# Changing a nanobody against the toxin RelE

The target, addiction module toxin RelE from Alphaproteobacteria: MKIVRTKRYLKDLKRIGATNAEADAIDRMIAANPEAGDVIEGLKGMRKMRFGLRNRGKSGGGRAIYFLMVTDEIAVMIFAYTKNEQKDLTQAQRKAALKLLEEFDL

The starting binder, a nanobody: EVQLVESGGGQVETGGSLRLSCQASGSIDTIFKIAWFRQRPGKEREFVATIYITYGIETYGSSVKGRFTISRDNAKSTVYLQMNSLKPEDTAVYYCYAKMPGSESWGQGTQVTVSS

Predicted complex (target, then binder):
Amino acid sequence: MKIVRTKRYLKDLKRIGATNAEADAIDRMIAANPEAGDVIEGLKGMRKMRFGLRNRGKSGGGRAIYFLMVTDEIAVMIFAYTKNEQKDLTQAQRKAALKLLEEFDL
Amino acid sequence: EVQLVESGGGQVETGGSLRLSCQASGSIDTIFKIAWFRQRPGKEREFVATIYITYGIETYGSSVKGRFTISRDNAKSTVYLQMNSLKPEDTAVYYCYAKMPGSESWGQGTQVTVSS
């Protein structure tokens, strides 16, 4: 499984304070079982997976990770946010996701 | 509008190699993927390989995976298909394809013939 990180995803990881080790762990978890991610209505091919990064804080919130399956062997990492900052994608993020789906012809 | 010109086709023996070129012109900044398709004698056009411009992601048809490589030279606005370990069943007209927002373009094709 190949994992490709977008520039937006890298900015999100920096914003939420994810370490390189945590980012690598997220990649491995998604690569091991991408089908465990929730399918997003209206965003064909995009999935959401939740992660707990408790080693960073005693009362740390969960993380939501959005990724796109371009093929069965390639996942593109799109968004990350903490549960404290967002419950769902913003309209701006949803527009960005739709543009990306068009770019991948999905 | 985007125009595509294929070159590099020809005749080669089984086990040989060829490198196809697809040169794009026009509004090339709008292209988000370039692909190769082929039409074998008596068959419908089938997918060969794709390169997604923004992320450099490459995908391949199962029949060519491990033998063919798609690549891009941004300086020349050219996409290549390196075809190694060619087989007679690779004999086809090869078409370059580009996808843009709301449109697509096809080249006219280049013949590849692989002899026994």
């Amino acid at each position: 499984m190949k994992i490709v990180r977008t520039k937006r995803y890298l900015k999100d990881l920096k914003r939420i304070g994810a370490t390189n080790a945590e980012a690598d762990a997220i990649d491995r978890m998604i690569a091991a079982n991408p089908e465990a991610g929730d399918v997003i209505e209206g965003l064909k091919g995009m999935r959401k997976m939740r992660f707990g990064l408790r080693n960073r804080g005693k009362s740390g919130g969960g993380r939501a990770i959005y990724f796109l399956m371009v093929t069965d062997e390639i996942a593109v990492m799109i968004f990350a946010y903490t549960k404290n900052e967002q419950k769902d994608l913003t309209q701006a993020q949803r527009k960005a996701a739709l543009k990306l789906l068009e770019e991948f012809d999905l | 509008e985007v125009q595509l010109v294929e070159s590099g086709g020809g005749q080669v023996e089984t086990g040989g190699s060829l490198r196809l070129s697809c040169q794009a012109s026009g509004s090339i900044d709008t292209i988000f993927k370039i692909a190769w398709f082929r039409q074998r004698p008596g068959k419908e056009r089938e997918f060969v390989a794709t390169i997604y411009i923004t992320y450099g992601i490459e995908t391949y048809g199962s029949s060519v995976k491990g033998r063919f490589t798609i690549s891009r030279d941004n300086a020349k606005s050219t996409v290549y298909l390196q075809m190694n370990s060619l087989k007679p069943e690779d004999t086809a007209v090869y078409y370059c394809y580009a996808k843009m927002p709301g449109s697509e373009s096809w080249g006219q094709g280049t013949q590849v013939t692989v002899s026994s």

The site combined target strand residues (Val4, Thr71, Ile74), a helix near the C-terminus (Leu100, Glu103, Phe104) and loop residues (Thr6, Glu73, Asp105). The nanobody, numbered sequentially along its chain, met the hydrophobic part with Tyr52, Tyr55 and Ile57 of CDR2, while Thr59 touched the target's Thr71. In CDR1, Phe32 rested on the target's Glu103 and Lys33 formed a salt bridge with Asp105. Framework residue Lys65 paired with the target's Glu73.

All structures and effects described here are predictions from a structural model, plausible but unverified by experiment. Each trial was made on the best design so far, called the baseline, and only changes that improved on it were carried forward.

## Trial 1: K33R/I57N

For K33R/I57N, the predicted outcome was a loss of affinity. Lys33 had paired with the target's Asp105, and Ile57 had packed against Val4, Ile74 and Phe104. The variant could not be placed reliably. Arginine preserves the charge, whereas asparagine puts a polar amide among hydrophobic groups, so I57N was the likelier cause, although the two changes were not separated.

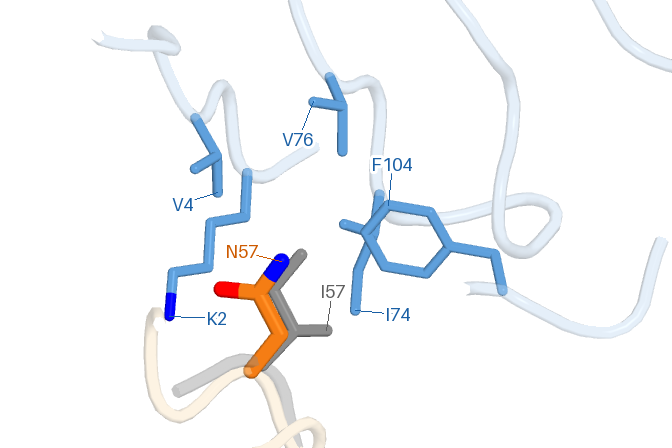
I57N laid onto the baseline pose near target Val4, Ile74 and Phe104, with the old side chain gray, the new one orange and target residues blue. The close-ups each come from a single predicted structure, whose polar contacts are dashed; the text follows the consensus of the predictions, so the two can differ.

## Trial 2: Y55F

Predicted affinity for the Y55F variant went down. Tyr55 had lain against the target's Val4, Thr6, Leu100 and Phe104. Phenylalanine keeps the ring and lacks only the hydroxyl, yet the binding mode became uncertain. The known contacts did not explain this.

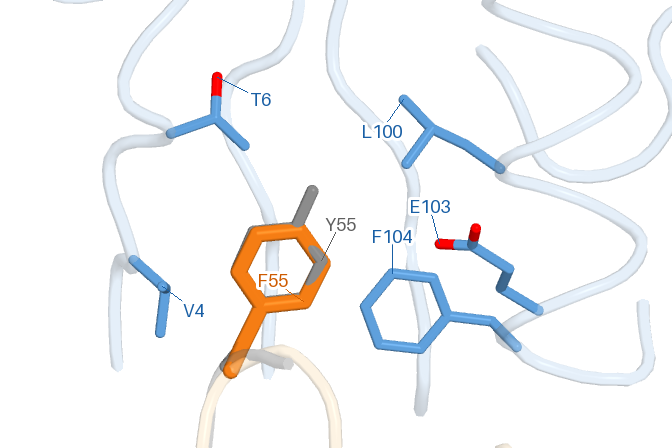
Y55F with target Val4, Thr6, Leu100 and Phe104.

## Trial 3: F32Y

Our calculations indicated that F32Y was roughly neutral toward complex formation. Both rings packed against the target's Glu103, and the added hydroxyl appeared to find no partner. The baseline kept Phe32.

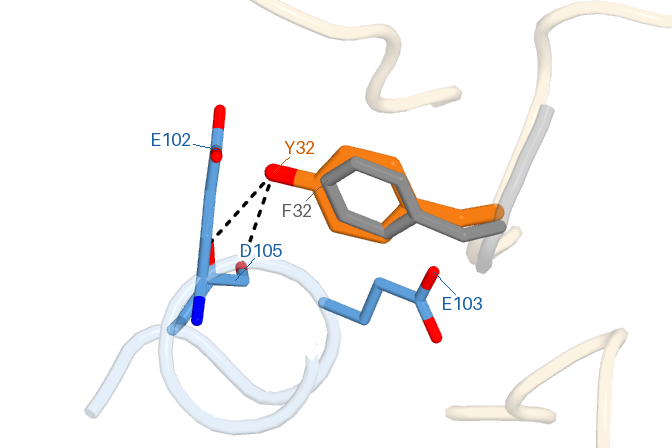
F32Y beside target Glu102, Glu103 and Asp105.

## Trial 4: K99N

Between K99N and the baseline, the predicted advantage in binding went to the baseline. Lys99, in CDR3, had only grazed the target's Asp105, but with asparagine the model found no convincing arrangement. Charges act beyond direct contact, so the lysine may have helped attract this acidic stretch.

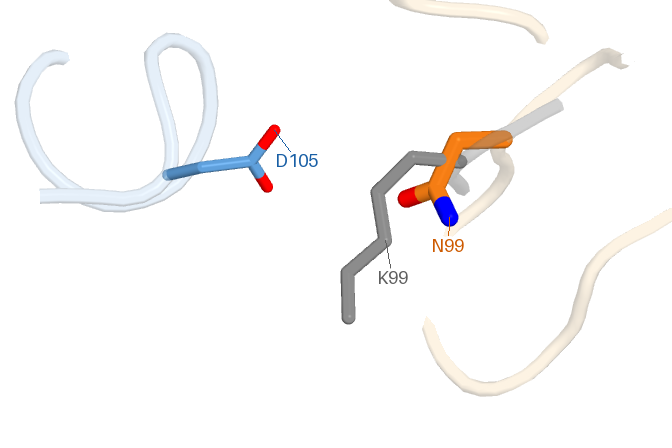
K99N near target Asp105.

## Trial 5: Y52V

The predicted result of Y52V was a loss of affinity. Tyr52 had packed against the target's Phe104, and the valine variant had no dependable pose. Valine is hydrophobic but short, and probably could not replace the broad face of a ring.

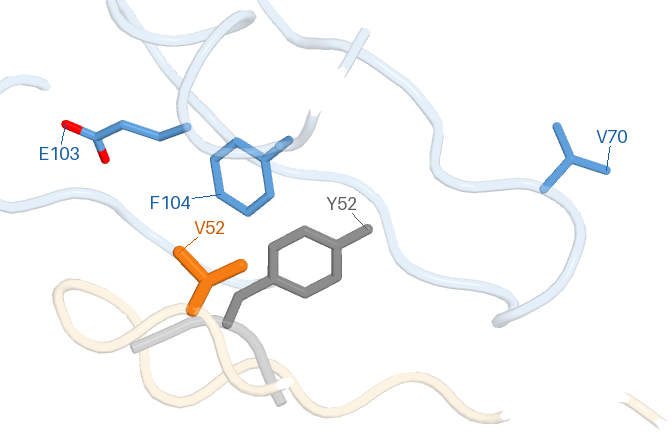
Y52V with target Val70, Glu103 and Phe104.

## Trial 6: Y55W

Predicted affinity fell with Y55W. Tyrosine had fitted among the target's Val4, Thr6, Leu100 and Phe104, whereas tryptophan left the placement unresolved. Its fused rings may have been too bulky for that space.

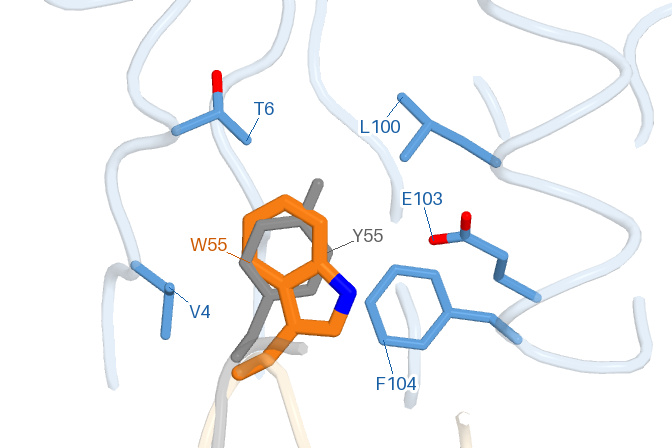
Y55W among target Val4, Thr6, Leu100 and Phe104.

## Trial 7: Y52L

The calculations indicated that Y52L disfavored complex formation. No trustworthy pose emerged once leucine replaced the ring that had met the target's Phe104. Leucine reaches farther than valine, so this second result suggested that a flat aromatic shape mattered as well as hydrophobicity.

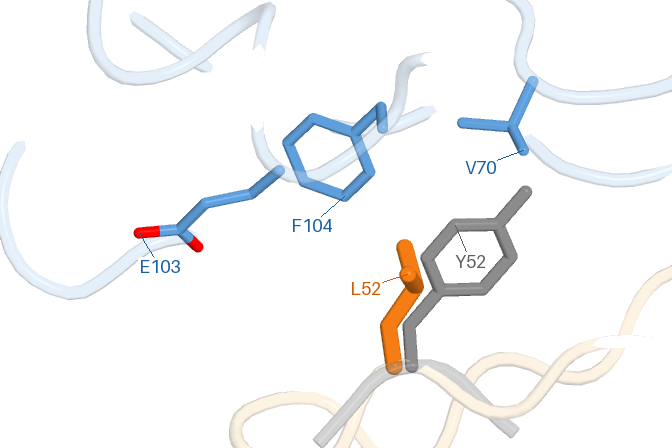
Y52L near target Val70, Glu103 and Phe104.

## Trial 8: Y55S

Against Y55S, the baseline had the advantage in predicted binding. Serine retains a hydroxyl but removes the ring that had covered the target's Leu100 and Phe104. The model could not settle on a complex, plausibly because so much packing surface was gone.

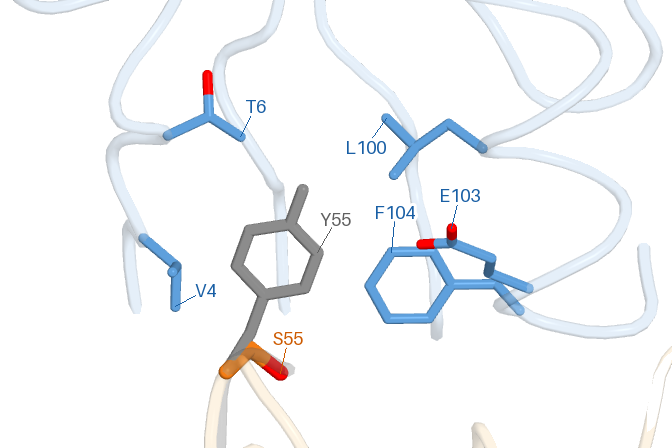
Y55S laid onto the baseline pose, with target Val4, Thr6, Leu100 and Phe104.

## Trial 9: Y52N/I57V

For Y52N/I57V, the prediction was a loss of affinity. Both original residues had touched the target's Phe104, and Ile57 had also reached Val4 and Ile74. One change exchanged a ring for an amide and the other removed a methyl group. The resulting pose was uncertain, and neither change could be blamed individually.

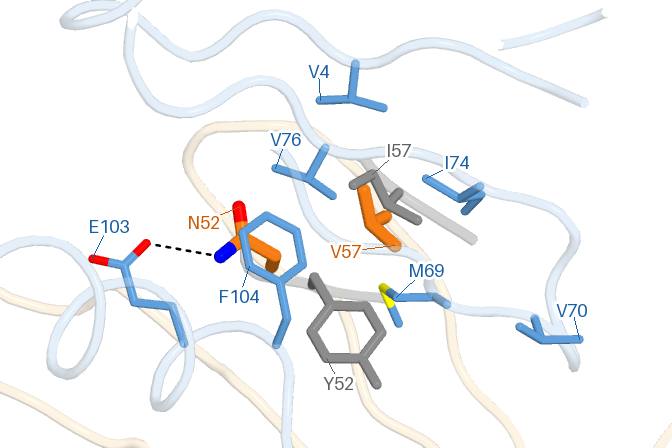
Y52N/I57V with target Val4, Val70, Ile74 and Phe104.

## Trial 10: I57R

Predicted affinity for the I57R variant dropped, and no reliable placement was found. Isoleucine had sat against the target's Val4, Ile74 and Phe104, none of which can compensate a charge. Partly burying an arginine there would probably be costly, despite the acidic residues elsewhere in the site.

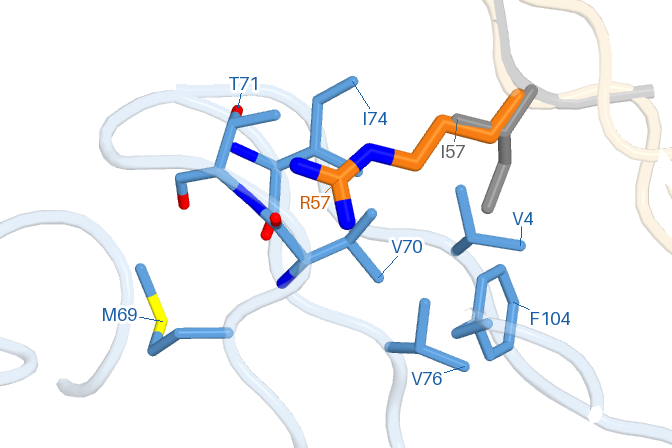
I57R laid onto the baseline pose, near target Val4, Ile74 and Phe104.

## Trial 11: F32L/Y52S

F32L/Y52S was calculated to disfavor complex formation. It removed the rings that had rested on the target's Glu103 and Phe104, respectively, and left the binding mode in doubt. Earlier results at position 52 made Y52S a reasonable suspect, but the effect of F32L remained unknown.

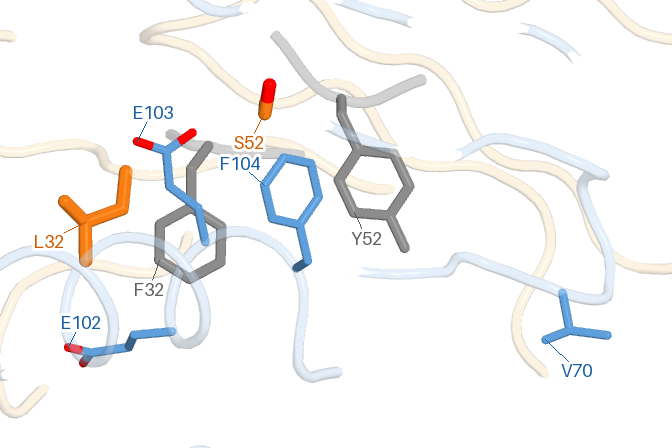
F32L/Y52S beside target Val70, Glu102, Glu103 and Phe104.

## Trial 12: Y52A/I57L

The comparison with Y52A/I57L favored the baseline in predicted binding. Alanine removed most of a side chain that had met the target's Phe104, while leucine shifted the branch point of the one facing Val4 and Ile74. The variant could not be positioned with confidence. Losing the ring might alone explain that, so the trial said little about leucine.

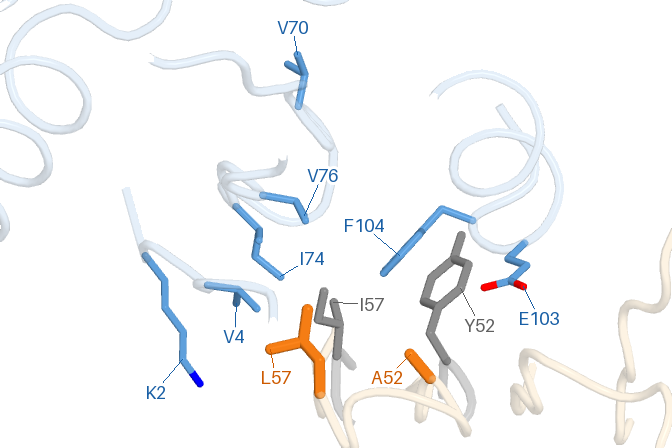
Y52A/I57L with target Val4, Val70, Ile74 and Phe104.

## Trial 13: F32R

The predicted outcome for F32R was essentially no change in affinity, though its pose was uncertain. Phe32 had packed against the target's Glu103. Arginine could in principle pair with that glutamate, but no such contact was established, and Phe32 stayed.

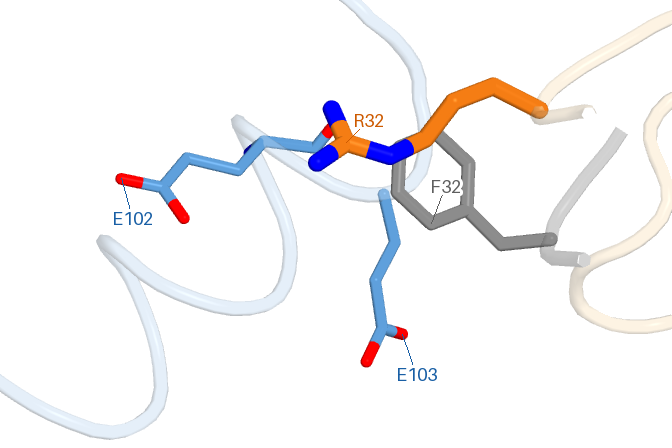
F32R near target Glu102 and Glu103.

## Trial 14: T54R

Predicted affinity for the T54R variant went up. Thr54, in CDR2, had made only glancing contact with the target's Glu103. Arginine packed against that residue and formed a salt bridge with it, apparently supplying both the reach and the charge that threonine lacked. This variant became the baseline.

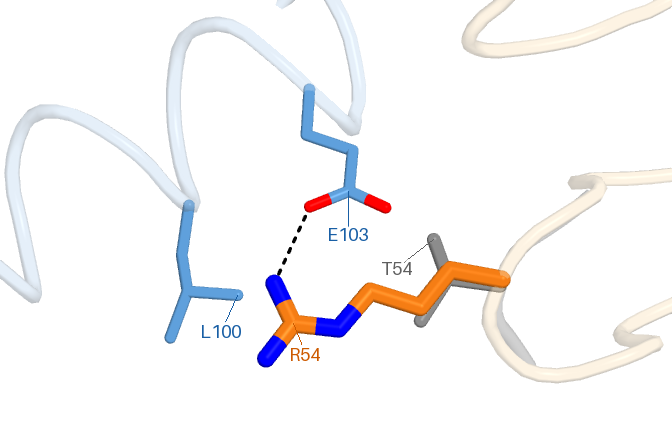
T54R with target Leu100 and Glu103.

## Trial 15: K33R/E104R

Our calculations indicated that K33R/E104R strongly favored complex formation. Arg33 kept the packing and salt bridge that Lys33 had made with the target's Asp105. In CDR3, the binder's Glu104 had lacked a steady partner, but its replacement also formed a salt bridge with Asp105.

Other CDR3 residues became engaged too. Tyr97 hydrogen-bonded to the target's Asp105, while the target's Glu102 gained a salt bridge from Lys99 and a hydrogen bond from the backbone of the binder's Gly102. Reversing a negative charge may have let the loop settle against this acidic surface, although neither change was tested alone. Both were carried forward.

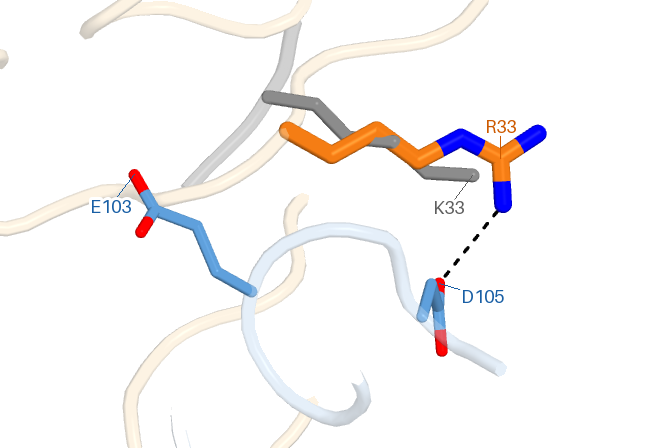
K33R beside target Glu103 and Asp105.

## Trial 16: I57S

Between I57S and the baseline, predicted binding favored the baseline by a wide margin. Isoleucine had still been packing against the target's Val4, Ile74 and Phe104, and serine left no credible pose. As with asparagine and arginine, a polar group seemed ill suited to this patch, even with the added salt bridges elsewhere.

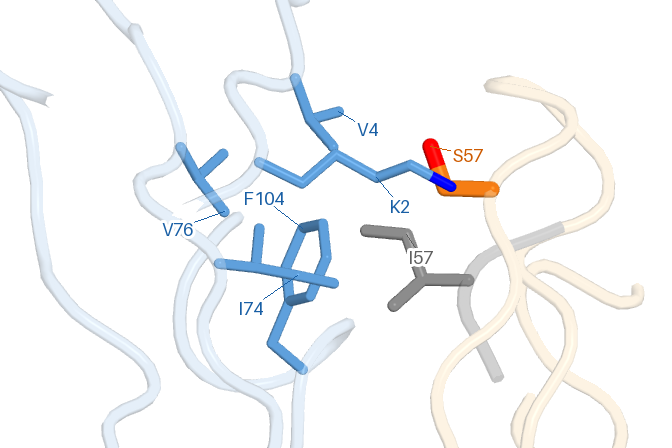
I57S with target Val4, Ile74 and Phe104.

## Trial 17: Y52V

On this baseline, the predicted outcome of Y52V was a large loss of affinity. Tyr52 had touched the target's Val70 and Phe104, but valine reached only Phe104. The binder's Tyr55 gained contact with Val4 and lost Leu100, Arg54 stopped packing against Glu103, and Lys65 lost its salt bridge to Glu73. These wider shifts suggested that the ring at position 52 helped seat the whole binder.

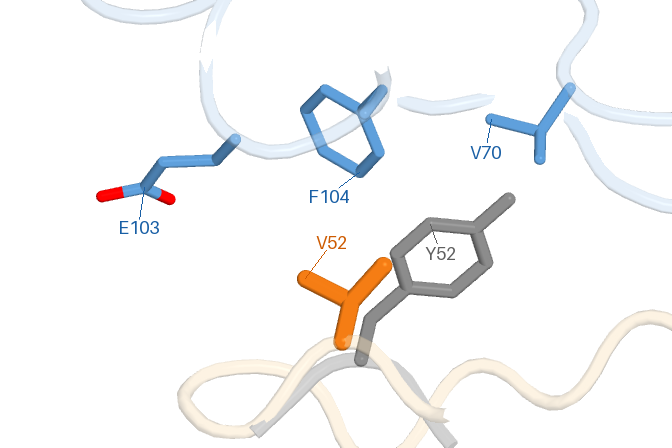
Y52V among target Val70, Glu103 and Phe104.

## Trial 18: Y55F

Predicted affinity for the Y55F variant rose on this baseline, and the change was kept. Phenylalanine retained tyrosine's contacts with the target's Thr6, Leu100 and Phe104 and added packing against Glu103. The same change had been unfavorable in trial 2, so its effect depended on the rest of the binder. Perhaps the added charge pairs held the ring where it fitted better without a hydroxyl.

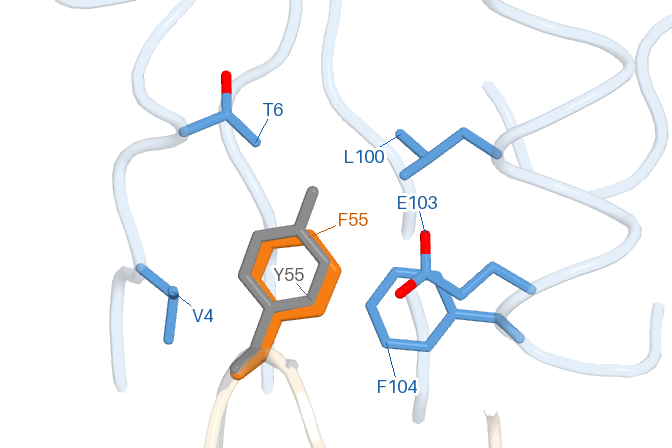
Y55F with target Thr6, Leu100, Glu103 and Phe104.

## The final design

The best design carried K33R/T54R/Y55F/E104R. Its predicted binding was far better than that of the starting nanobody, and its interface was modelled with confidence.

Its sequence: EVQLVESGGGQVETGGSLRLSCQASGSIDTIFRIAWFRQRPGKEREFVATIYIRFGIETYGSSVKGRFTISRDNAKSTVYLQMNSLKPEDTAVYYCYAKMPGSRSWGQGTQVTVSS

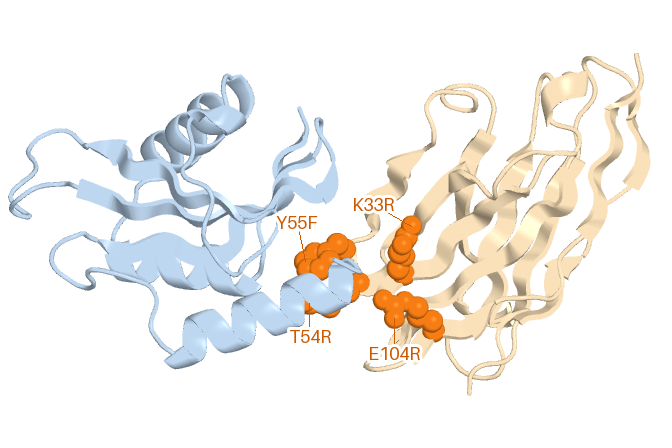
The final complex, with the target pale blue, the binder pale orange and the side chains that differ from the start as orange spheres.

## What this target wants from a binder

The predictions favor close hydrophobic packing around the target's Phe104. On the binder, that means tyrosine at position 52, reaching Val70, and isoleucine at 57, against Val4 and Ile74. Position 55 does best with a single aromatic ring over Thr6 and Leu100, with phenylalanine preferred only in the later, more positively charged design.

Around this core, they favor positive side chains facing the target's acids: Arg54 toward Glu103, Lys99 toward Glu102, and Arg33 and Arg104 toward Asp105, the last two supported only as a pair. Lys65 and Tyr97 also make polar contacts, but were never varied. Position 32 appears more tolerant, with no gain from tyrosine or arginine.

The predictions argue against removing the ring at 52, placing serine or tryptophan at 55, putting polar or charged groups at 57, and giving up the charge at 99. Added positive charge appears useful where it can reach a carboxylate and costly where it faces the hydrophobic patch.